# Tuning a Helical Minibinder for a Sortase-like Acyltransferase

Our starting design is a helical minibinder of 76 residues that rests its first two helices against a sortase-like acyltransferase from Desulfitobacterium dehalogenans.

Target sequence: MRWEFGRYTINTDKSLISADRVKEFLSDSYWARDRSKELIEKTIENSFCYGVYHEEELVGFARVVTDYSTIVWISDVYIDRIHREKGLGKKIIACILETPEFKNVRSALVTRDAHGLYEQFGFESVESIFMVRKPTE

Starting binder: SSQESAMIEGMMMAMGMMMIQMKDMAEAGDPEAKKLLKSLGKAMSDLMNKEANLAEFQKVYQKYAKKFQEYMKKNQ

Modelled complex:
Amino acid sequence: MRWEFGRYTINTDKSLISADRVKEFLSDSYWARDRSKELIEKTIENSFCYGVYHEEELVGFARVVTDYSTIVWISDVYIDRIHREKGLGKKIIACILETPEFKNVRSALVTRDAHGLYEQFGFESVESIFMVRKPTE
Amino acid sequence: SSQESAMIEGMMMAMGMMMIQMKDMAEAGDPEAKKLLKSLGKAMSDLMNKEANLAEFQKVYQKYAKKFQEYMKKNQ
């Protein structure tokens, strides 16, 4: 699947995703900064992934862990610092939730400080950092 | 380490699944489920805010996995 958003493209083609570039993105995160390239390659291979591209450069990423039936776990949402404040975070979440394979599946994630973003999409805080969105019919 | 990072993500997902099941019971009015949900949520928040290591995550996970199992046995 592919979406256009101004000068950006969002694309689910995993062959376009550089594991080295994703490792650079994850270096900013305490839970993922120590991940090896080999682990990142395995997580991409076994997940549904979204790349955000400015021209041909990967500038954002998100990863969904799912069995397509019982849970959609949203992980590793990152937008490169120089491309922030342009609505890309909101757009990538919209693309995830529009993905037909995830229709009628409960979505869940953990966030320390982005509750306002996810609440716009019907996520409810269960307790503090844990966010859940009920399936849409 | 890389392996430790992966195990932490796995435990966050497992605790999230426990919270989903307890949330359904808490919405049905069970006060024990409400209390357990609140304490697990706080424990997860504390782990993330302090950037806890694997051993700290494992300790919290084991505690709440046991509490969740005991709760589910009582309510079968």

Along helix 1, binder E9 pairs with target R35 and R63, binder M13 lies against target V65 and W73, and binder I20 meets target R106 and F130. Helix 2 brings binder M48 up to target Y30, V110, R112 and I129. Every structure and outcome here is a prediction, with no affinity measurement behind it.

## Round 1: M19Y

What happens if tyrosine replaces binder M19 in helix 1?

Result: M19Y is predicted to diminish binding. The methionine rests against target V126 and F130, where a stiffer, bulkier ring may not fit. The variant cannot be placed reliably, so that remains an inference. We keep the starting design.

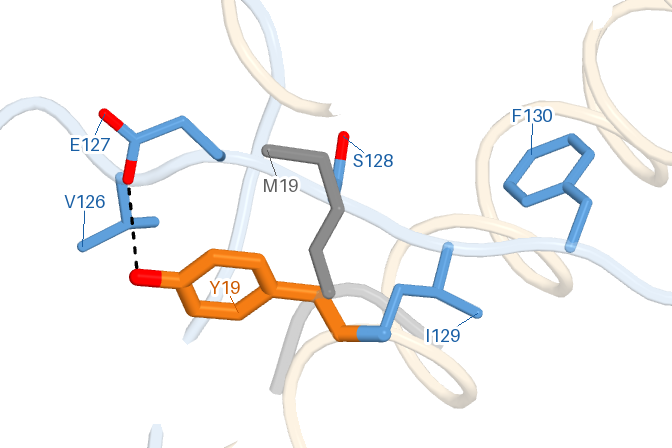
M19Y near target V126 and F130, with the old side chain gray, the new one orange and target residues blue. In every panel, a dashed line is a polar contact in that particular model; a bond that most other predictions lack is treated as absent in the text.

## Round 2: K23L

How does trading a charge for a hydrocarbon, K23L, play out?

Result: Predicted affinity is higher, making this the best design so far. The lysine forms a salt bridge with target E124 and touches V126, whereas leucine meets target V132. Binder E27 also loses its close approach to the like-charged E124. Nonpolar contact and reduced repulsion may together outweigh the lost bridge.

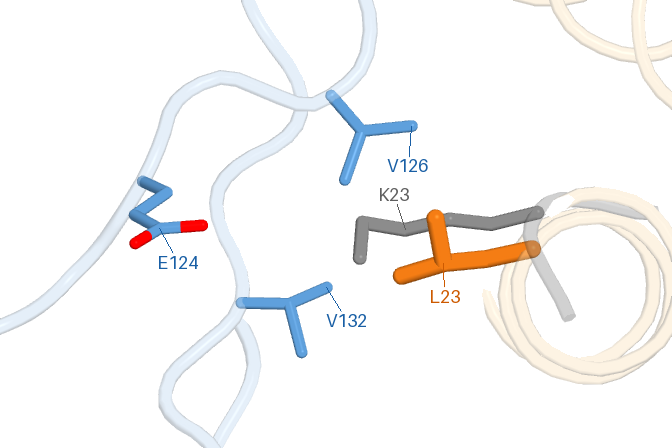
K23L with target E124, V126 and V132.

## Round 3: L54A

Does trimming a side chain in helix 3, L54A, matter?

Result: The change is expected to enhance affinity, and we carry it forward. Neither residue holds a steady contact with the target. Elsewhere, binder M12, M48 and E51 gain packing against target W31, R112 and Y30, respectively, which suggests an indirect effect on how the helices settle.

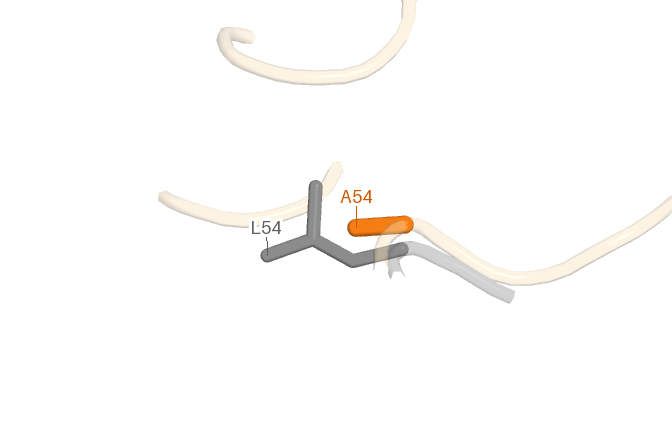
L54A, with no target residue near enough to draw.

## Round 4: E51K

What follows from reversing a charge in the binder's loop with E51K?

Result: It scores below the best design so far. Lysine still touches target Y30, but the salt bridge to target R112 disappears, as expected between two positive groups. Binder M12 and M48 also lose contact with target V110, and M48 with R112.

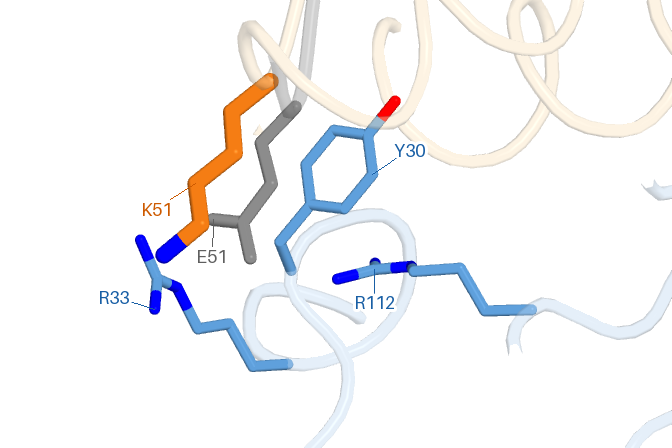
E51K beside target Y30, R33 and R112.

## Round 5: Q21R

And if Q21R adds a positive charge to helix 1?

Result: Predicted affinity is essentially unchanged. Neither side chain engages the target steadily, so the charge probably has little to act on. We keep glutamine.

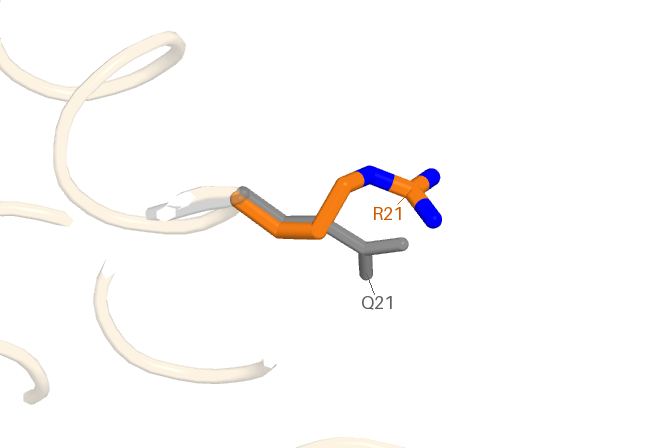
Q21R, with no target residue within drawing range.

## Round 6: L23V

Leucine and valine are both nonpolar, so what does L23V do?

Result: The variant is predicted to bind far worse. In the best design so far, leucine only grazes target V126. Valine sits against it more fully, while binder M48 loses its contact with target R112. Valine branches next to the backbone and favors helices less, which may contribute, but the contacts alone do not explain so large a drop.

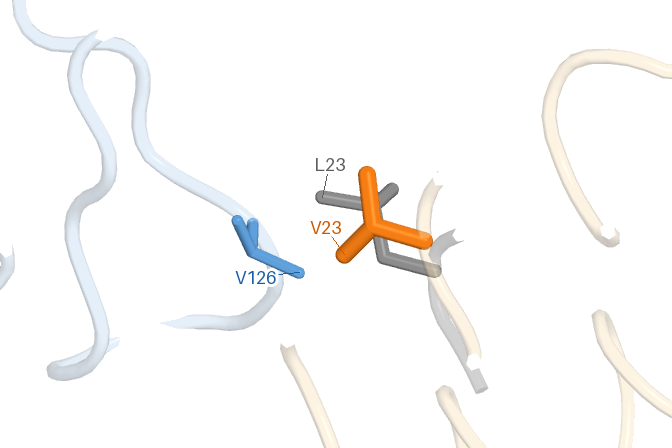
L23V next to target V126.

## Round 7: S1E + I20T + L23I + L47Y

What do you expect from S1E + I20T + L23I + L47Y?

Result: Predicted affinity is far lower, and no dependable bound arrangement emerges. Binder S1, L23 and L47 make only glancing contacts beforehand, whereas I20 sits against target R106 and F130. A smaller, polar threonine could weaken that patch, though we cannot separate the four changes.

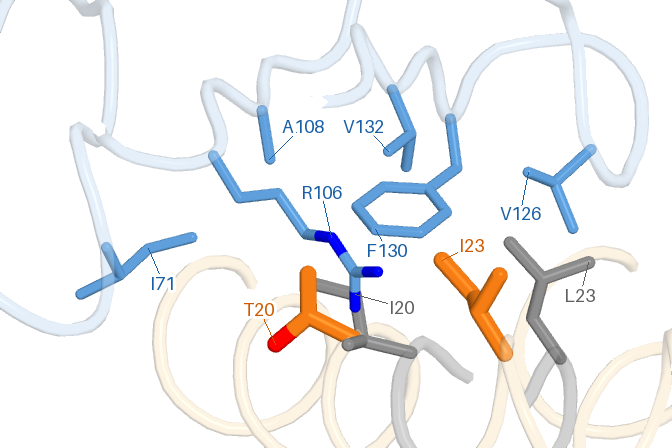
I20T and L23I with target residues including R106, V126 and F130.

## Round 8: E51Y

How does an aromatic ring fare in the loop, as E51Y?

Result: This change is expected to reduce affinity. Tyrosine touches target Y30, W31 and R112, with a backbone hydrogen bond to Y30 and another hydrogen bond to R112. However, the salt bridge goes, the binder shifts, and binder S45 and M48 lose packing with target I129 and Y30, respectively. The new contacts apparently do not repay those losses.

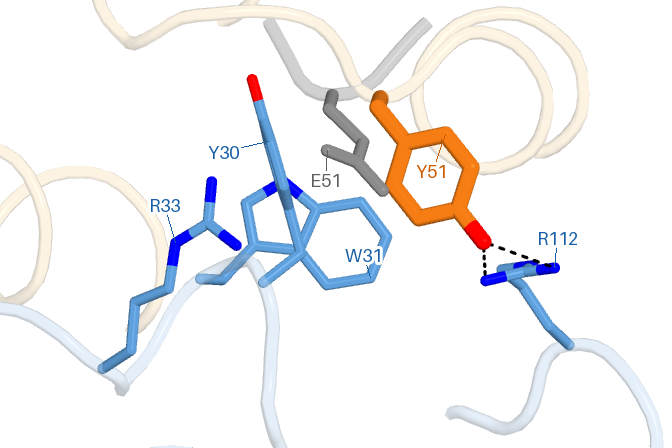
E51Y among target Y30, W31, R33 and R112.

## Round 9: M17H + M19F + M44Q + A52S

Where does M17H + M19F + M44Q + A52S, which replaces three methionines, take us?

Result: The combination scores far below the best design so far, and its position on the target is uncertain. Beforehand, binder M17 covers target I71 and binder M19 covers target V126 and F130, while M44 and A52 make little contact. Rings may fit less well than flexible methionines, but no single change is isolated.

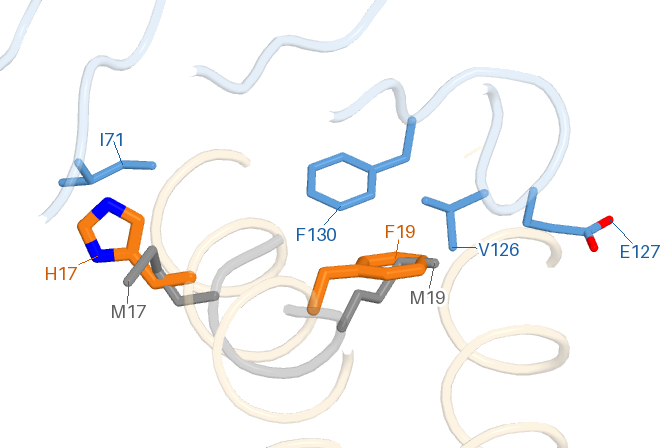
M19F and M17H with target I71, V126, E127 and F130.

## Round 10: M12Y

What about tyrosine earlier in helix 1, M12Y?

Result: M12Y is predicted to bind worse. The ring keeps target V110 and reaches I129, but gives up methionine's contact with W31. Binder M44 gains packing against target I129 while binder S45 loses it, and binder E51 slips off target Y30. The bulkier residue seems to rearrange its neighbors unfavorably.

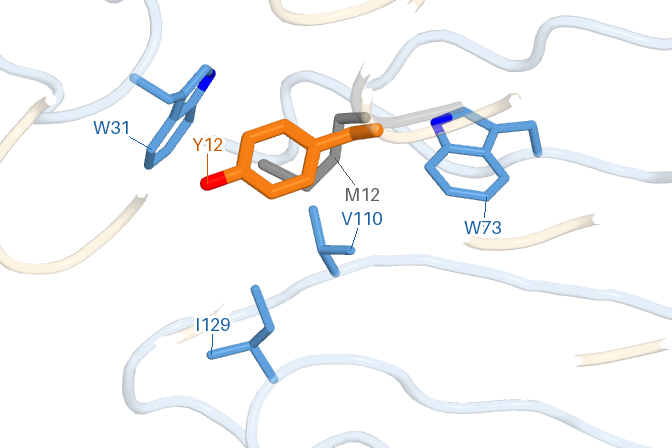
M12Y amid target W31, W73, V110 and I129.

## Round 11: E9A + M13K + L23G + K38G

How does the design respond to E9A + M13K + L23G + K38G?

Result: The set is predicted to diminish binding sharply, leaving no trustworthy placement. Alanine cannot reproduce E9's salt bridges to target R35 and R63 or its hydrogen bond to S75. Lysine puts a charge where M13 meets target V65 and W73, and glycines tend to loosen helices. Any of these could contribute.

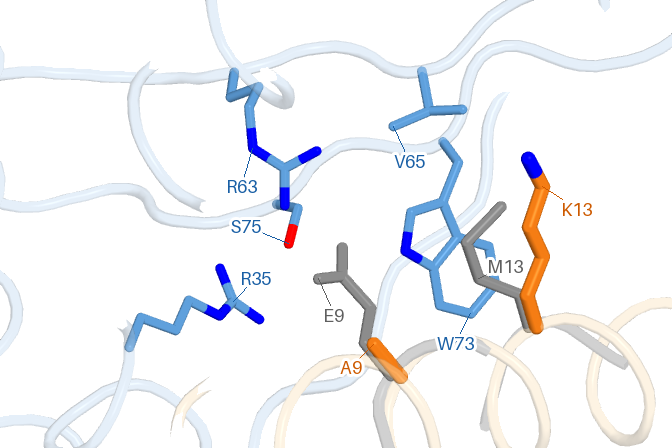
E9A and M13K laid onto the earlier design's pose, with target R35, R63, V65, W73 and S75.

## Round 12: I20Q

What does a polar amide do at binder position 20, as I20Q?

Result: Predicted affinity is much lower, and the complex cannot be modelled with confidence. Isoleucine lies against target R106 and F130. Since this change comes alone, it suggests that the site needs nonpolar packing despite the arginine's charge.

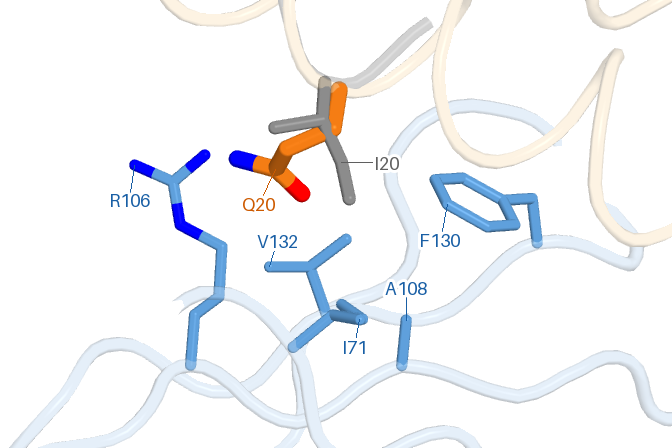
I20Q overlaid on the earlier design's pose, near target I71, R106, F130 and V132.

## Round 13: M13A

What if M13A shortens a methionine to a methyl group?

Result: The variant is predicted to bind far worse, with no clear way of sitting on the target. Alanine suits helices, so the likelier cause is its inability to reach target V65 and W73 as methionine does.

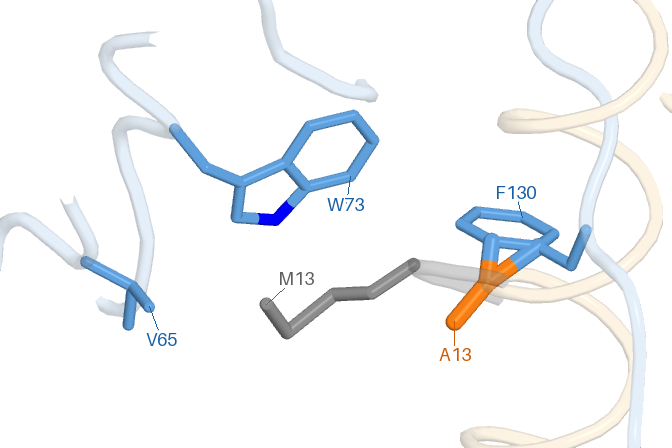
M13A with target V65, W73 and F130.

## Round 14: E51V

How does a small nonpolar residue serve in the loop, as E51V?

Result: It is expected to reduce affinity. Valine holds neither target Y30 nor R112, and binder M12, S45 and M48 also lose some packing. Lysine, tyrosine and valine all forfeit the salt bridge to R112, which points to the negative charge as the useful feature.

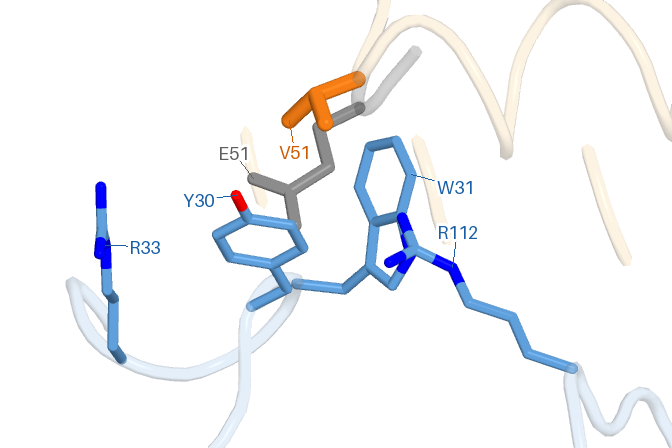
E51V near target Y30, W31, R33 and R112.

## Round 15: I20L + M44L + S45E + Y64Q

What comes of I20L + M44L + S45E + Y64Q, spread over all three helices?

Result: The set is predicted to boost binding and becomes the best design so far. Binder L20 keeps target R106 and F130 and adds I71 and V132. Binder L44 settles against target I129, which methionine only brushes. Like serine, binder E45 hydrogen-bonds to target S128 and touches I129, while position 64 stays off the interface. Binder M19 loses target V126. The broader leucine packing is a plausible cause, but the credit belongs to the group.

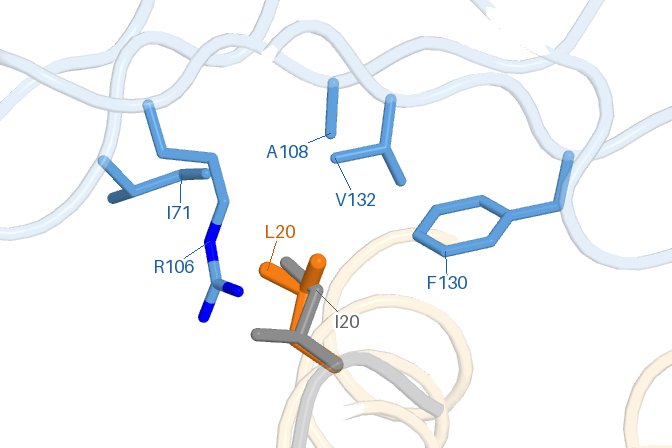
I20L among target I71, R106, A108, F130 and V132.

## Round 16: I8M + E9D + L20I + E45R

What happens with I8M + E9D + L20I + E45R, three conservative swaps and a charge reversal?

Result: Predicted affinity is lower. Binder I8 contacts target Y30 and W31, but methionine merely skims W31. The shorter binder D9 keeps both salt bridges and escapes the like-charged target D76, yet loses the hydrogen bond to S75. Binder I20 gives up target I71 and V132, and binder R45 touches target S128 without hydrogen bonding. These losses seem to outweigh new packing of binder S2 against target S36 and binder M19 against target V126.

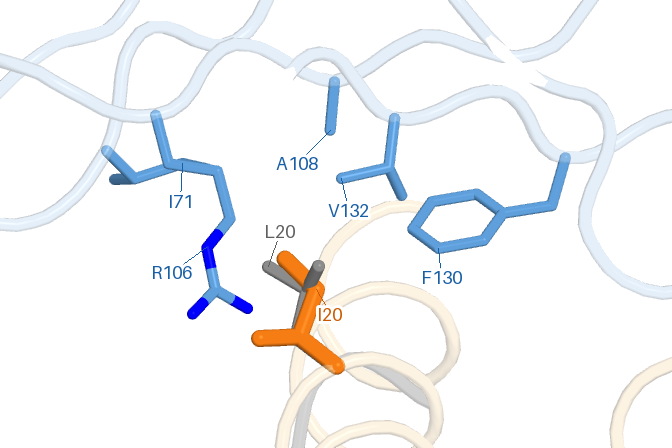
L20I with target I71, R106, A108, F130 and V132.

## Round 17: G16A

What is one extra methyl group worth in helix 1, as G16A?

Result: G16A scores below the best design so far. Glycine hardly reaches target W73 and F130, while alanine contacts both, so the contacts do not explain the decline. Perhaps the methyl crowds a spot where the helix passes close to these rings.

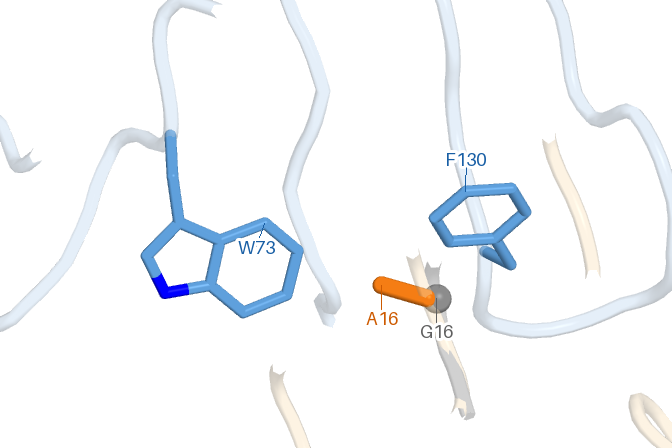
G16A beside target W73 and F130.

## Round 18: S1N + S5Q + L20Y + N49E

What is your guess for S1N + S5Q + L20Y + N49E?

Result: The combination is expected to reduce affinity greatly, and its bound position is unresolved. Binder S1 and N49 are marginal contacts, but S5 hydrogen-bonds to target R35 and the backbone of W31. Glutamine may be too long for those bonds, and tyrosine too large for L20's site, though neither is tested alone.

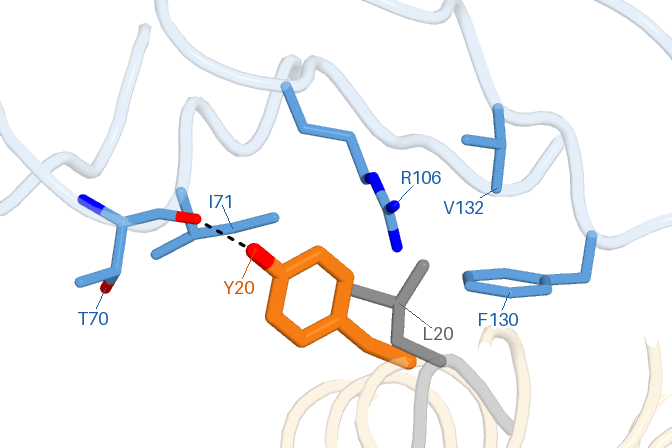
L20Y near target T70, I71, R106, F130 and V132.

## The final design and what the target wants

The overall best comes from round 15 and carries I20L + K23L + M44L + S45E + L54A + Y64Q. It is predicted to bind far better than the start, with a confidently modelled interface.

Final binder: SSQESAMIEGMMMAMGMMMLQMLDMAEAGDPEAKKLLKSLGKALEDLMNKEANAAEFQKVYQKQAKKFQEYMKKNQ

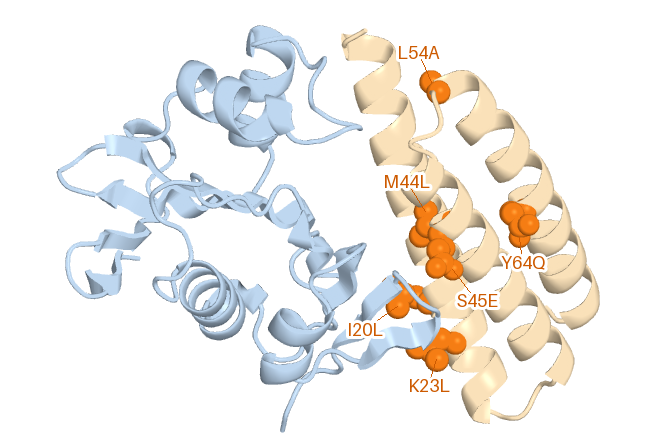
The final complex, with the target pale blue, the binder pale orange and side chains that differ from the start as orange spheres.

The predictions favor a closely fitted nonpolar face on binder helix 1: methionines at 12, 13 and 19, glycine at 16, and leucines at 20 and 23. These face target W31, V65, I71, W73, V110, V126, F130 and V132. On helix 2, binder L44 and M48 extend the packing over target I129, although neither is tested alone.

Around that face, the favored design sets acids against the target's basic residues: binder E9 with R35 and R63, D24 with R106, E27 with K134, and E51 with R33 and R112. Of these, E51 has the most direct support. Binder S2, S5 and E45 add hydrogen bonds, and alanine at 54 appears to help indirectly.

The predictions argue against tyrosine at binder positions 12 or 19, alanine at 16, and losing the acid at 51. Among single changes, they most strongly disfavor alanine at 13, glutamine at 20 and valine at 23.